The target is a glycosyltransferase family 1 protein, possibly a single domain of it.

Target sequence: MDVLILNWRGPNDPLAGGSETYLMEVAKRLSSKYRITLVCRRPKGLPKEEVVDGVRVVRVGGQYTVYLRAALEYMKRGADFVIDNINGIPFFTPLYVRKPKLAIIHHLAREIFFLELPYPLAVVGWLAENSIPFIYRKVKFGVVS

Starting minibinder sequence: GLNELISKQIEIHKQLVEIAKKKGEKEEAEIFEDVIKLMEKAKNKEVTMEDVEELVKKLDGHPEVAEYALLGILLVIAAIKD

Predicted starting complex, target first:
């Protein structure tokens, strides 16, 4: 069984935090039973691909293009099951993944958009985020605090 | 449906083009226009994955554009999958 995990940061990412530590701990345990691939962004100095604790790490794109390039990576590689980690911006996997999937909510970026953008752009970002409940309405969720 | 979501994204991107033009961000405005064209192709069922890949390459070096165009481009990918 091939499991594809999407998260915007991966192991050794300088911005990695508690959610990445938790993710890698779960992925490590699953890798004894399943073929696990993690797709994440590529910080400077990190390899495009490597194996970390039995998990294949595939690094694509930057801070925002990772979400687009992860979709392209899924389209090329396929998977039997997809784990969609929402830590700010979602990967919107219900749009392009027909296989079974689980969305894990670490954090939604709604408040961050309003704090970091000029007023007109913050309204646009808010409108984009309110599409999440509609797009994900048929997806099973896990929540991590 | 999907075409309605794409139409909403087109209207948002038309505003993003005008905002970028007012800021003197000519290259960003042009990329937003390219996203609109991609979404129009998707509504007409004329879009290909190659079209999407070419646009995503233009987003390299333009993180703010990528952030705002994200949902629109993913809806195009969804339209190709349909």
């Amino acid at each position: 069984m091939d499991v594809l995990i999407l998260n915007w940061r991966g192991p050794n990412d300088p911005l990695a935090g508690g959610s990445e530590t938790y993710l890698m701990e779960v992925a490590k345990r699953l890798s004894s039973k399943y073929r696990i691939t993690l797709v994440c962004r590529r910080p400077k100095g990190l390899p495009k691909e490597e194996v970390v604790d039995g998990v294949r790490v595939v690094r694509v794109g930057g801070q925002y293009t990772v979400y687009l390039r992860a979709a392209l990576e899924y389209m090329k590689r396929g998977a039997d099951f997809v784990i969609d980690n929402i830590n700010g911006i979602p990967f919107f996997t219900p749009l392009y993944v027909r296989k079974p999937k689980l969305a894990i909510i670490h954090h939604l970026a709604r408040e961050i958009f309003f704090l970091e953008l000029p007023y007109p752009l913050a309204v646009v970002g808010w409108l984009a985020e309110n599409s999440i409940p509609f797009i994900y309405r048929k997806v099973k969720f896990g929540v991590v605090s | 449906g999907l075409n309605e979501l794409i139409s909403k994204q087109i209207e948002i991107h038309k505003q993003l083009v005008e905002i970028a033009k007012k800021k003197g961000e000519k290259e960003e405005a042009e990329i937003f226009e390219d996203v609109i064209k991609l979404m129009e192709k998707a509504k007409n069922k004329e879009v290909t994955m190659e079209d999407v890949e070419e646009l995503v390459k233009k987003l390299d070096g333009h993180p703010e554009v990528a952030e705002y165009a994200l949902l629109g481009i993913l809806l195009v990918i969804a339209a190709i999958k349909d």

Every structure and outcome described here comes from a computer model of the complex, and none has been measured.

What happens with I12V+L16K, both in the binder's first helix? I12 rests against the target's V124, and L16 only grazes its L121. Predicted affinity is about unchanged. Neither new residue keeps a steady contact, while the binder's D60 gains a hydrogen bond to the target's T65. The two lost contacts apparently matter little, and the starting design remains the incumbent, the best design so far.

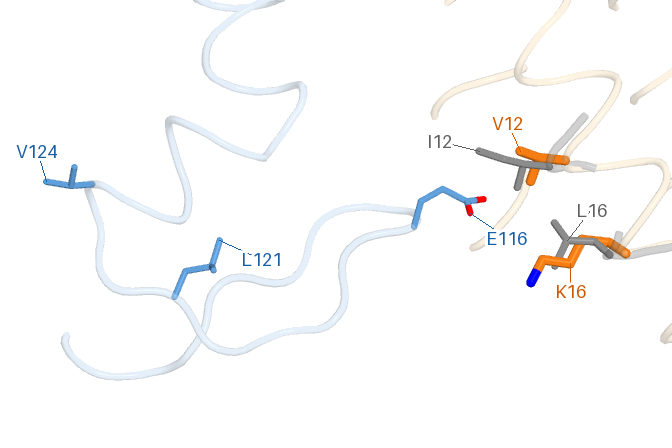
I12V+L16K near target E116, L121 and V124, with old side chains in gray, new ones in orange and target residues in blue. Dashes in these pictures mark polar contacts in a single prediction; some don't hold up in repeat predictions, and the text doesn't count them.

How about I12L+L59W? The binder's I12 leans on target V124, and L59, in helix 3, brushes target T65 and L68. This mutant ranks far worse, and the model cannot place it on the target with confidence. Since position 12 has just tolerated losing its contact, the bulky tryptophan is the likelier cause, although the two mutations are not tested separately.

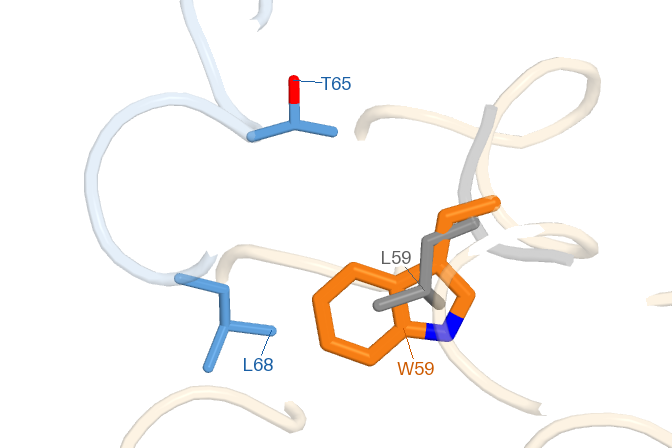
L59W beside target T65 and L68.

Where does Y68R+A78V lead? Both sit in the binder's helix 4, with Y68 against target L117 and L121 and A78 against target L95. The pair is predicted to diminish binding. The arginine merely skims the target's E116, while the valine contacts its L95 and Y96. A charge near leucines could be costly, as could a branched side chain in a tight space, and this mutant cannot tell us which.

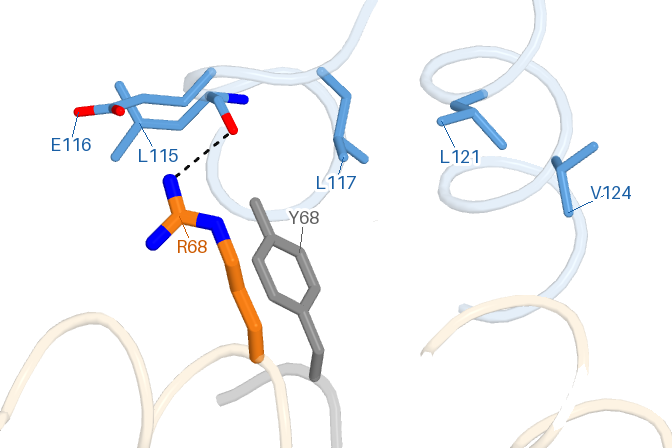
Y68R with target L115, E116, L117, L121 and V124.

What does Y68N do on its own? It removes the binder's aromatic ring from the target's L117 and L121. The mutant ranks about level with the incumbent. The asparagine makes only a glancing contact with target Y119, so the ring seems dispensable here. That shifts some suspicion for the previous result toward A78V, though asparagine is an imperfect stand-in for arginine.

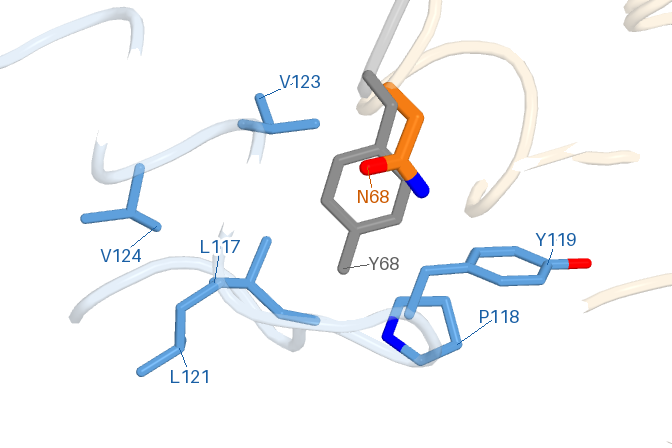
Y68N near target L117, Y119, L121 and V124.

What comes of two aromatic substitutions, L5F+A66Y? The binder's L5, in helix 1, lies just within reach of target F134, and A66, in helix 4, lightly touches target Y64 and T65. Predicted affinity decreases sharply. Yet F5 now packs against F134, and Y66 presses on the target's Y64, T65, Y67 and L68, with a hydrogen bond to the backbone of Y64. The added contacts do not explain the loss; perhaps a large ring at position 66 keeps the helices from seating well.

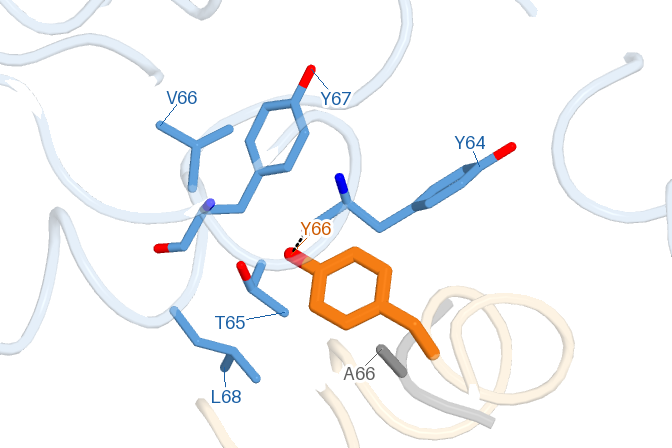
A66Y among target Y64, T65, V66, Y67 and L68.

Now take two charged residues: what does D60V+K81A do? The binder's D60, in helix 3, forms a salt bridge with target R69, and K81, at the end of helix 4, lies against target M75, Y96 and R98. The mutations are predicted to destabilize the complex severely, leaving no reliable bound arrangement. Valine cannot pair with arginine, and alanine lacks lysine's reach, so either could be responsible.

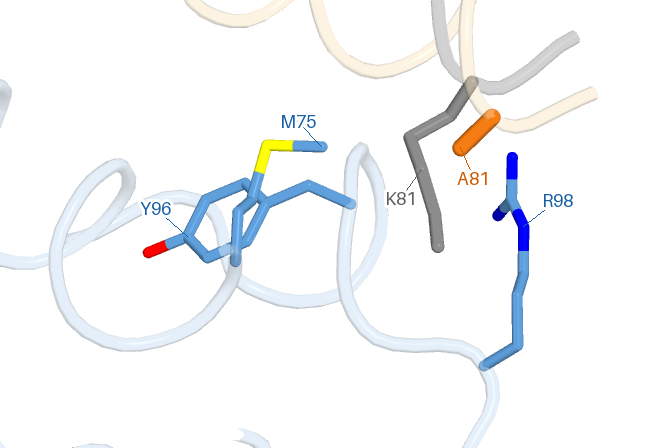
K81A near target M75, Y96 and R98.

And D60F+P63M? Here the binder exchanges the aspartate paired with target R69 and the proline that meets target Y64 at the start of helix 4. The mutant ranks far below the incumbent, again without a dependable docking position. Loss of the aspartate is common to both of these mutants, but replacing a rigid proline could also disturb the start of the helix.

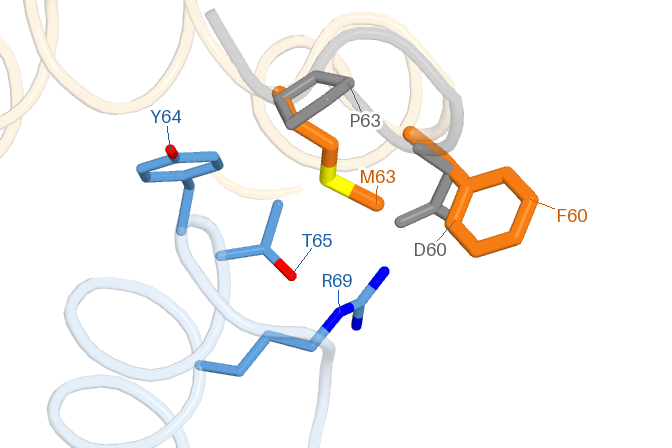
D60F+P63M with target Y64, T65 and R69.

What does D60R tell us by itself? It reverses the charge of the binder residue that pairs with target R69. A large decrease in affinity is predicted. R60 finds no lasting partner, and a new contact between binder E67 and target I89 does not compensate. With position 60 isolated, the simplest reading of all three substitutions is that R69 needs its acidic partner, with charge repulsion possibly adding to the cost here.

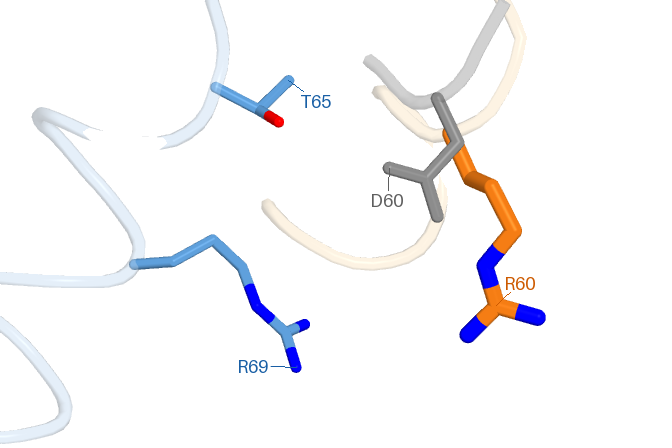
D60R beside target T65 and R69.

Back in helix 1, what is the effect of I19F? The binder's isoleucine contacts L121 of the target. Predicted binding hardly moves. The phenylalanine settles against target P120 instead, apparently trading one nonpolar contact for a comparable one, and the incumbent stays.

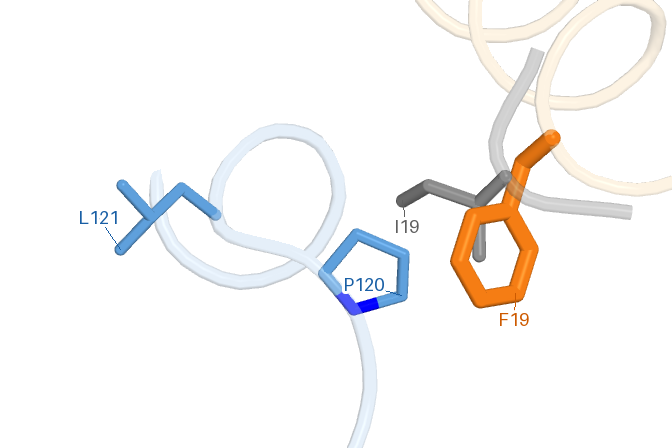
I19F next to target P120 and L121.

How does the binder take L5E? The leucine has only a faint contact with target F134. The ranking is essentially the same. The glutamate hydrogen-bonds to target N130; elsewhere, binder Y68 picks up target A122 and binder L71 loses target F92. Position 5 seems permissive, which hints that A66Y was the costlier half of L5F+A66Y without proving it.

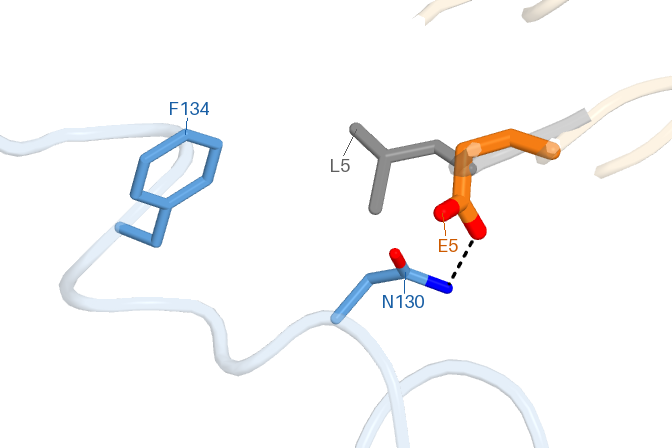
L5E with target N130 and F134.

What should we expect from V56Q? This valine in the binder's helix 3 fits against the target's L68 and R69. The mutant ranks worse. Glutamine keeps both neighbors and reaches target L72, but contacts shift along helix 4: among other changes, binder L74 loses target L68 and binder K81 loses target M75. A longer, polar side chain probably fits this spot less neatly than compact valine.

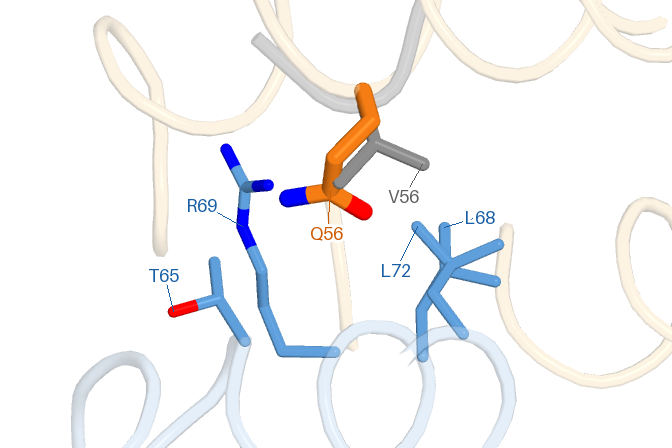
V56Q among target T65, L68, R69 and L72.

How does V52I+P63Y fare? The binder's V52, in helix 3, just reaches target L72, and P63 sits against target Y64. The combination is predicted to destabilize the complex. Both new residues keep much the same contacts, and binder I77 adds one with target Y96, so the contacts offer no explanation. Proline may help shape the start of helix 4, but it has only been replaced alongside another mutation.

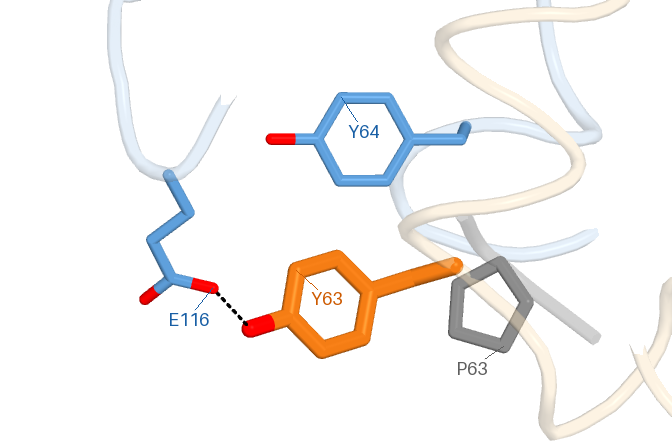
P63Y near target Y64 and E116.

What about M49D+L75I? The binder's M49, in helix 3, contacts target M75, and its L75, in helix 4, contacts target L95. Little change in affinity is predicted. D49 has no steady partner and I75 only brushes L95. Meanwhile binder E53 gains a salt bridge with target R69, and binder D60 a hydrogen bond to target T65. Either the old contacts are minor or the new ones offset their loss.

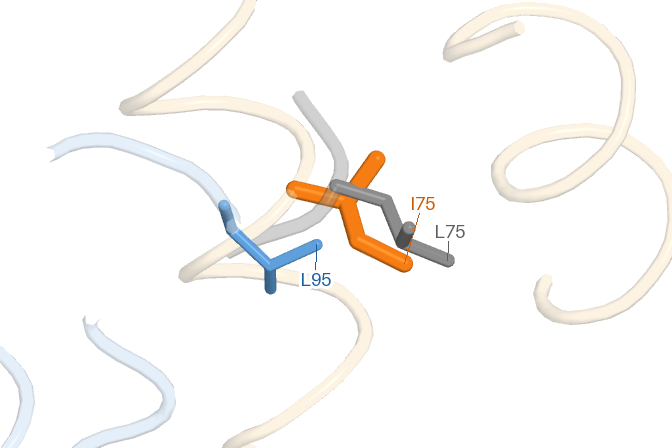
L75I beside target L95.

Returning to position 56, what does V56Y do? Again the residue replaced is the binder's valine against target L68 and R69. Predicted affinity decreases. Tyrosine touches the same residues, and helix 1 gains contacts with target Y119 and L127, to no net benefit. Glutamine and tyrosine are both larger and more polar than valine, which suggests that this position favors something small and nonpolar.

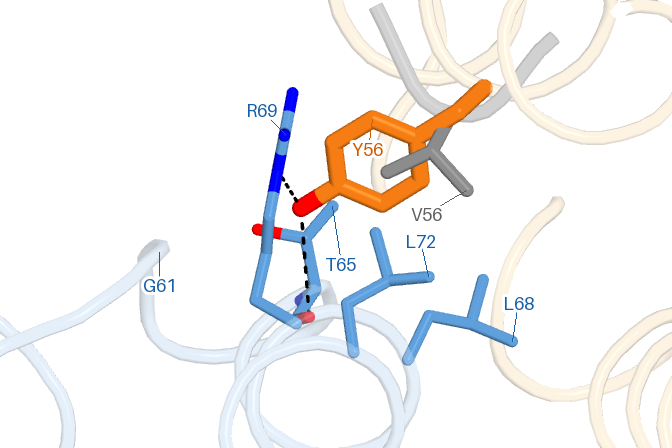
V56Y with target T65, L68, R69 and L72.

What follows from A78G? It removes the methyl group that the binder's helix 4 sets against target L95. The mutation is predicted to boost binding, and this mutant becomes the incumbent. G78 lies lightly against the target's L95, Y96 and R98, and neighboring binder I77 now packs on Y96. Glycine usually costs a helix some stability, but here it may let the helix approach more closely. That would also fit the poorer ranking of the mutant carrying A78V.

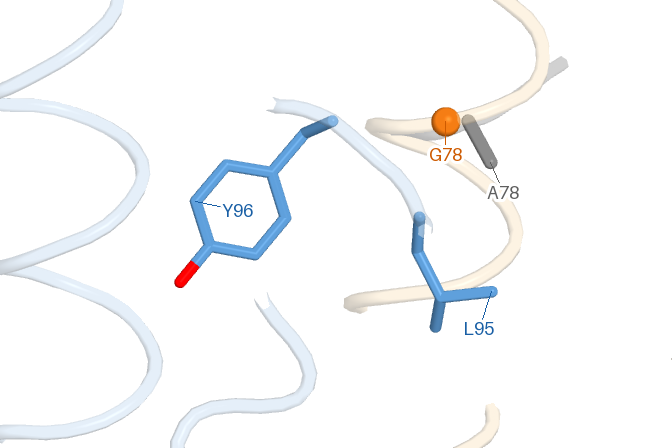
A78G next to target L95 and Y96.

With G78 in place, how does Y68N behave? In this incumbent, the binder's Y68 has no steady contact with the target. The mutant ranks about the same. Asparagine rests against target A122, apparently adding little. The ring has now looked dispensable in two backgrounds, but with nothing gained by removing it, the tyrosine stays.

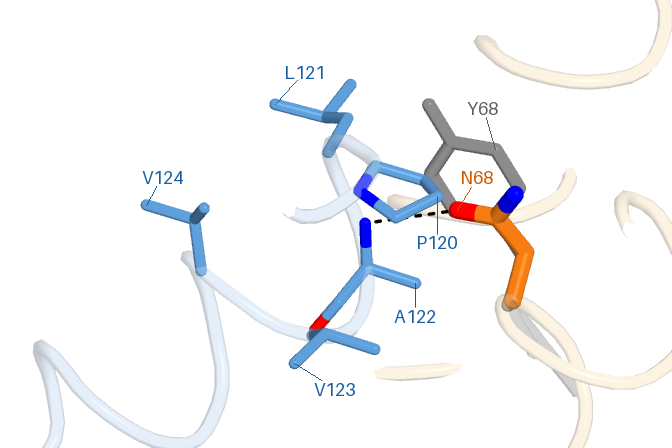
Y68N near target P120, L121, A122, V123 and V124.

What happens when one glutamate is added and another removed, in I19E+E67M? The binder's I19 currently has no consistent partner, and E67, in helix 4, lies against target Y64. The pair is predicted to stabilize the complex, and both mutations join A78G in the new incumbent. M67 keeps Y64 and extends to target I89, a nonpolar setting that plausibly suits methionine better than a charge. Binder E19, A20 and K23 now gather against target Y119, and K23 hydrogen-bonds to the backbone of target P118. Neither mutation is tested alone, so the gain belongs to the pair.

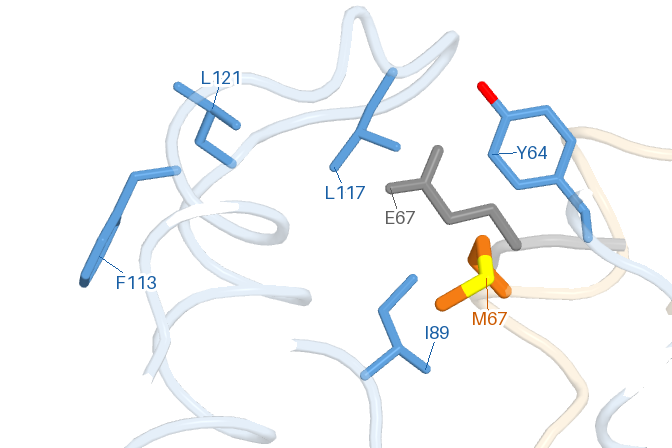
E67M among target Y64, I89, F113, L117 and L121.

Where does A20K+A66F take this design? The binder's A20, in helix 1, contacts target Y119, while A66 skims target Y64, T65 and L68. The mutant ranks worse than the incumbent. F66 packs against those same residues, but K20 holds no steady contact, binder K23 loses target P118 and Y119, and binder E28 loses a hydrogen bond to Y119. Lysine may disrupt the site around Y119, or a ring at position 66 may crowd the interface, as suspected for A66Y.

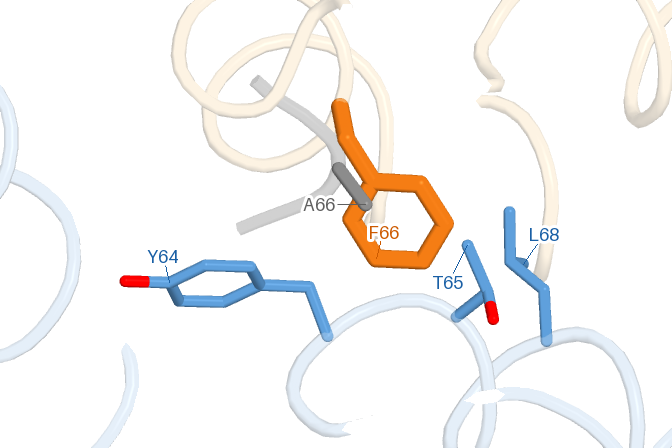
A66F beside target Y64, T65 and L68.

And what does K57D do? This lysine in the binder's helix 3 sits at the fringe of the target's R69. Predicted affinity stays roughly where it is. D57 forms a salt bridge with R69, and binder M49 and I77 gain target L72, while binder E64 loses target Y64. With D60 already in place, another acidic partner for R69 may add little, and the mutation is not kept.

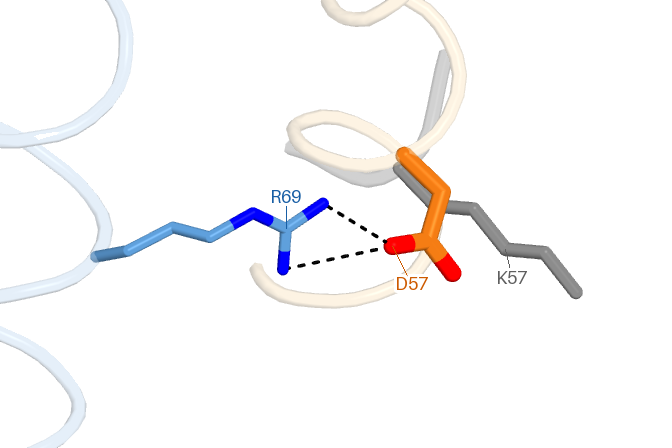
K57D next to target R69.

The best design overall therefore carries I19E+E67M+A78G, and it ranks far better than the start, with a confidently predicted interface.

Its sequence: GLNELISKQIEIHKQLVEEAKKKGEKEEAEIFEDVIKLMEKAKNKEVTMEDVEELVKKLDGHPEVAMYALLGILLVIGAIKD

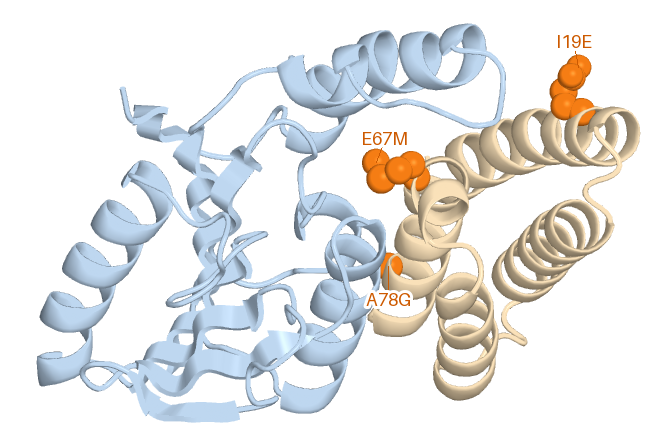
The whole final complex, with the target in pale blue, the binder in pale orange and the side chains that differ from the start as orange spheres.

So what does this target want from a binder? The predictions favor a largely nonpolar face on helices 3 and 4, with an aspartate at binder position 60 to pair with target R69. Binder V56 should stay compact and nonpolar against target L68, R69 and L72. Binder L70, L71, I73, L74 and I77 cover the patch formed by target Y67, L68, M75, F92 and Y96, although none is tested by mutation. Glycine is favored at binder position 78, where in the final model its backbone hydrogen-bonds to target R98. Methionine at 67 and glutamate at 19 are favored as a pair, the former reaching target Y64 and I89, the latter joining binder A20, K23, E28 and F32 around target Y119. Binder Y68 also contacts that loop extensively in the final model, though it was replaceable in earlier designs.

The predictions argue most clearly against removing D60 or putting a larger, polar side chain at 56. Less certainly, because the evidence comes from double mutants, they discourage bulky rings at 59 and 66, lysine at 20, valine at 78, and replacement of P63 or K81. Binder positions 5, 49 and 57 appear to tolerate an acidic residue without benefiting from it. Extra contacts alone are a poor guide here, since several mutants gain them and still rank worse.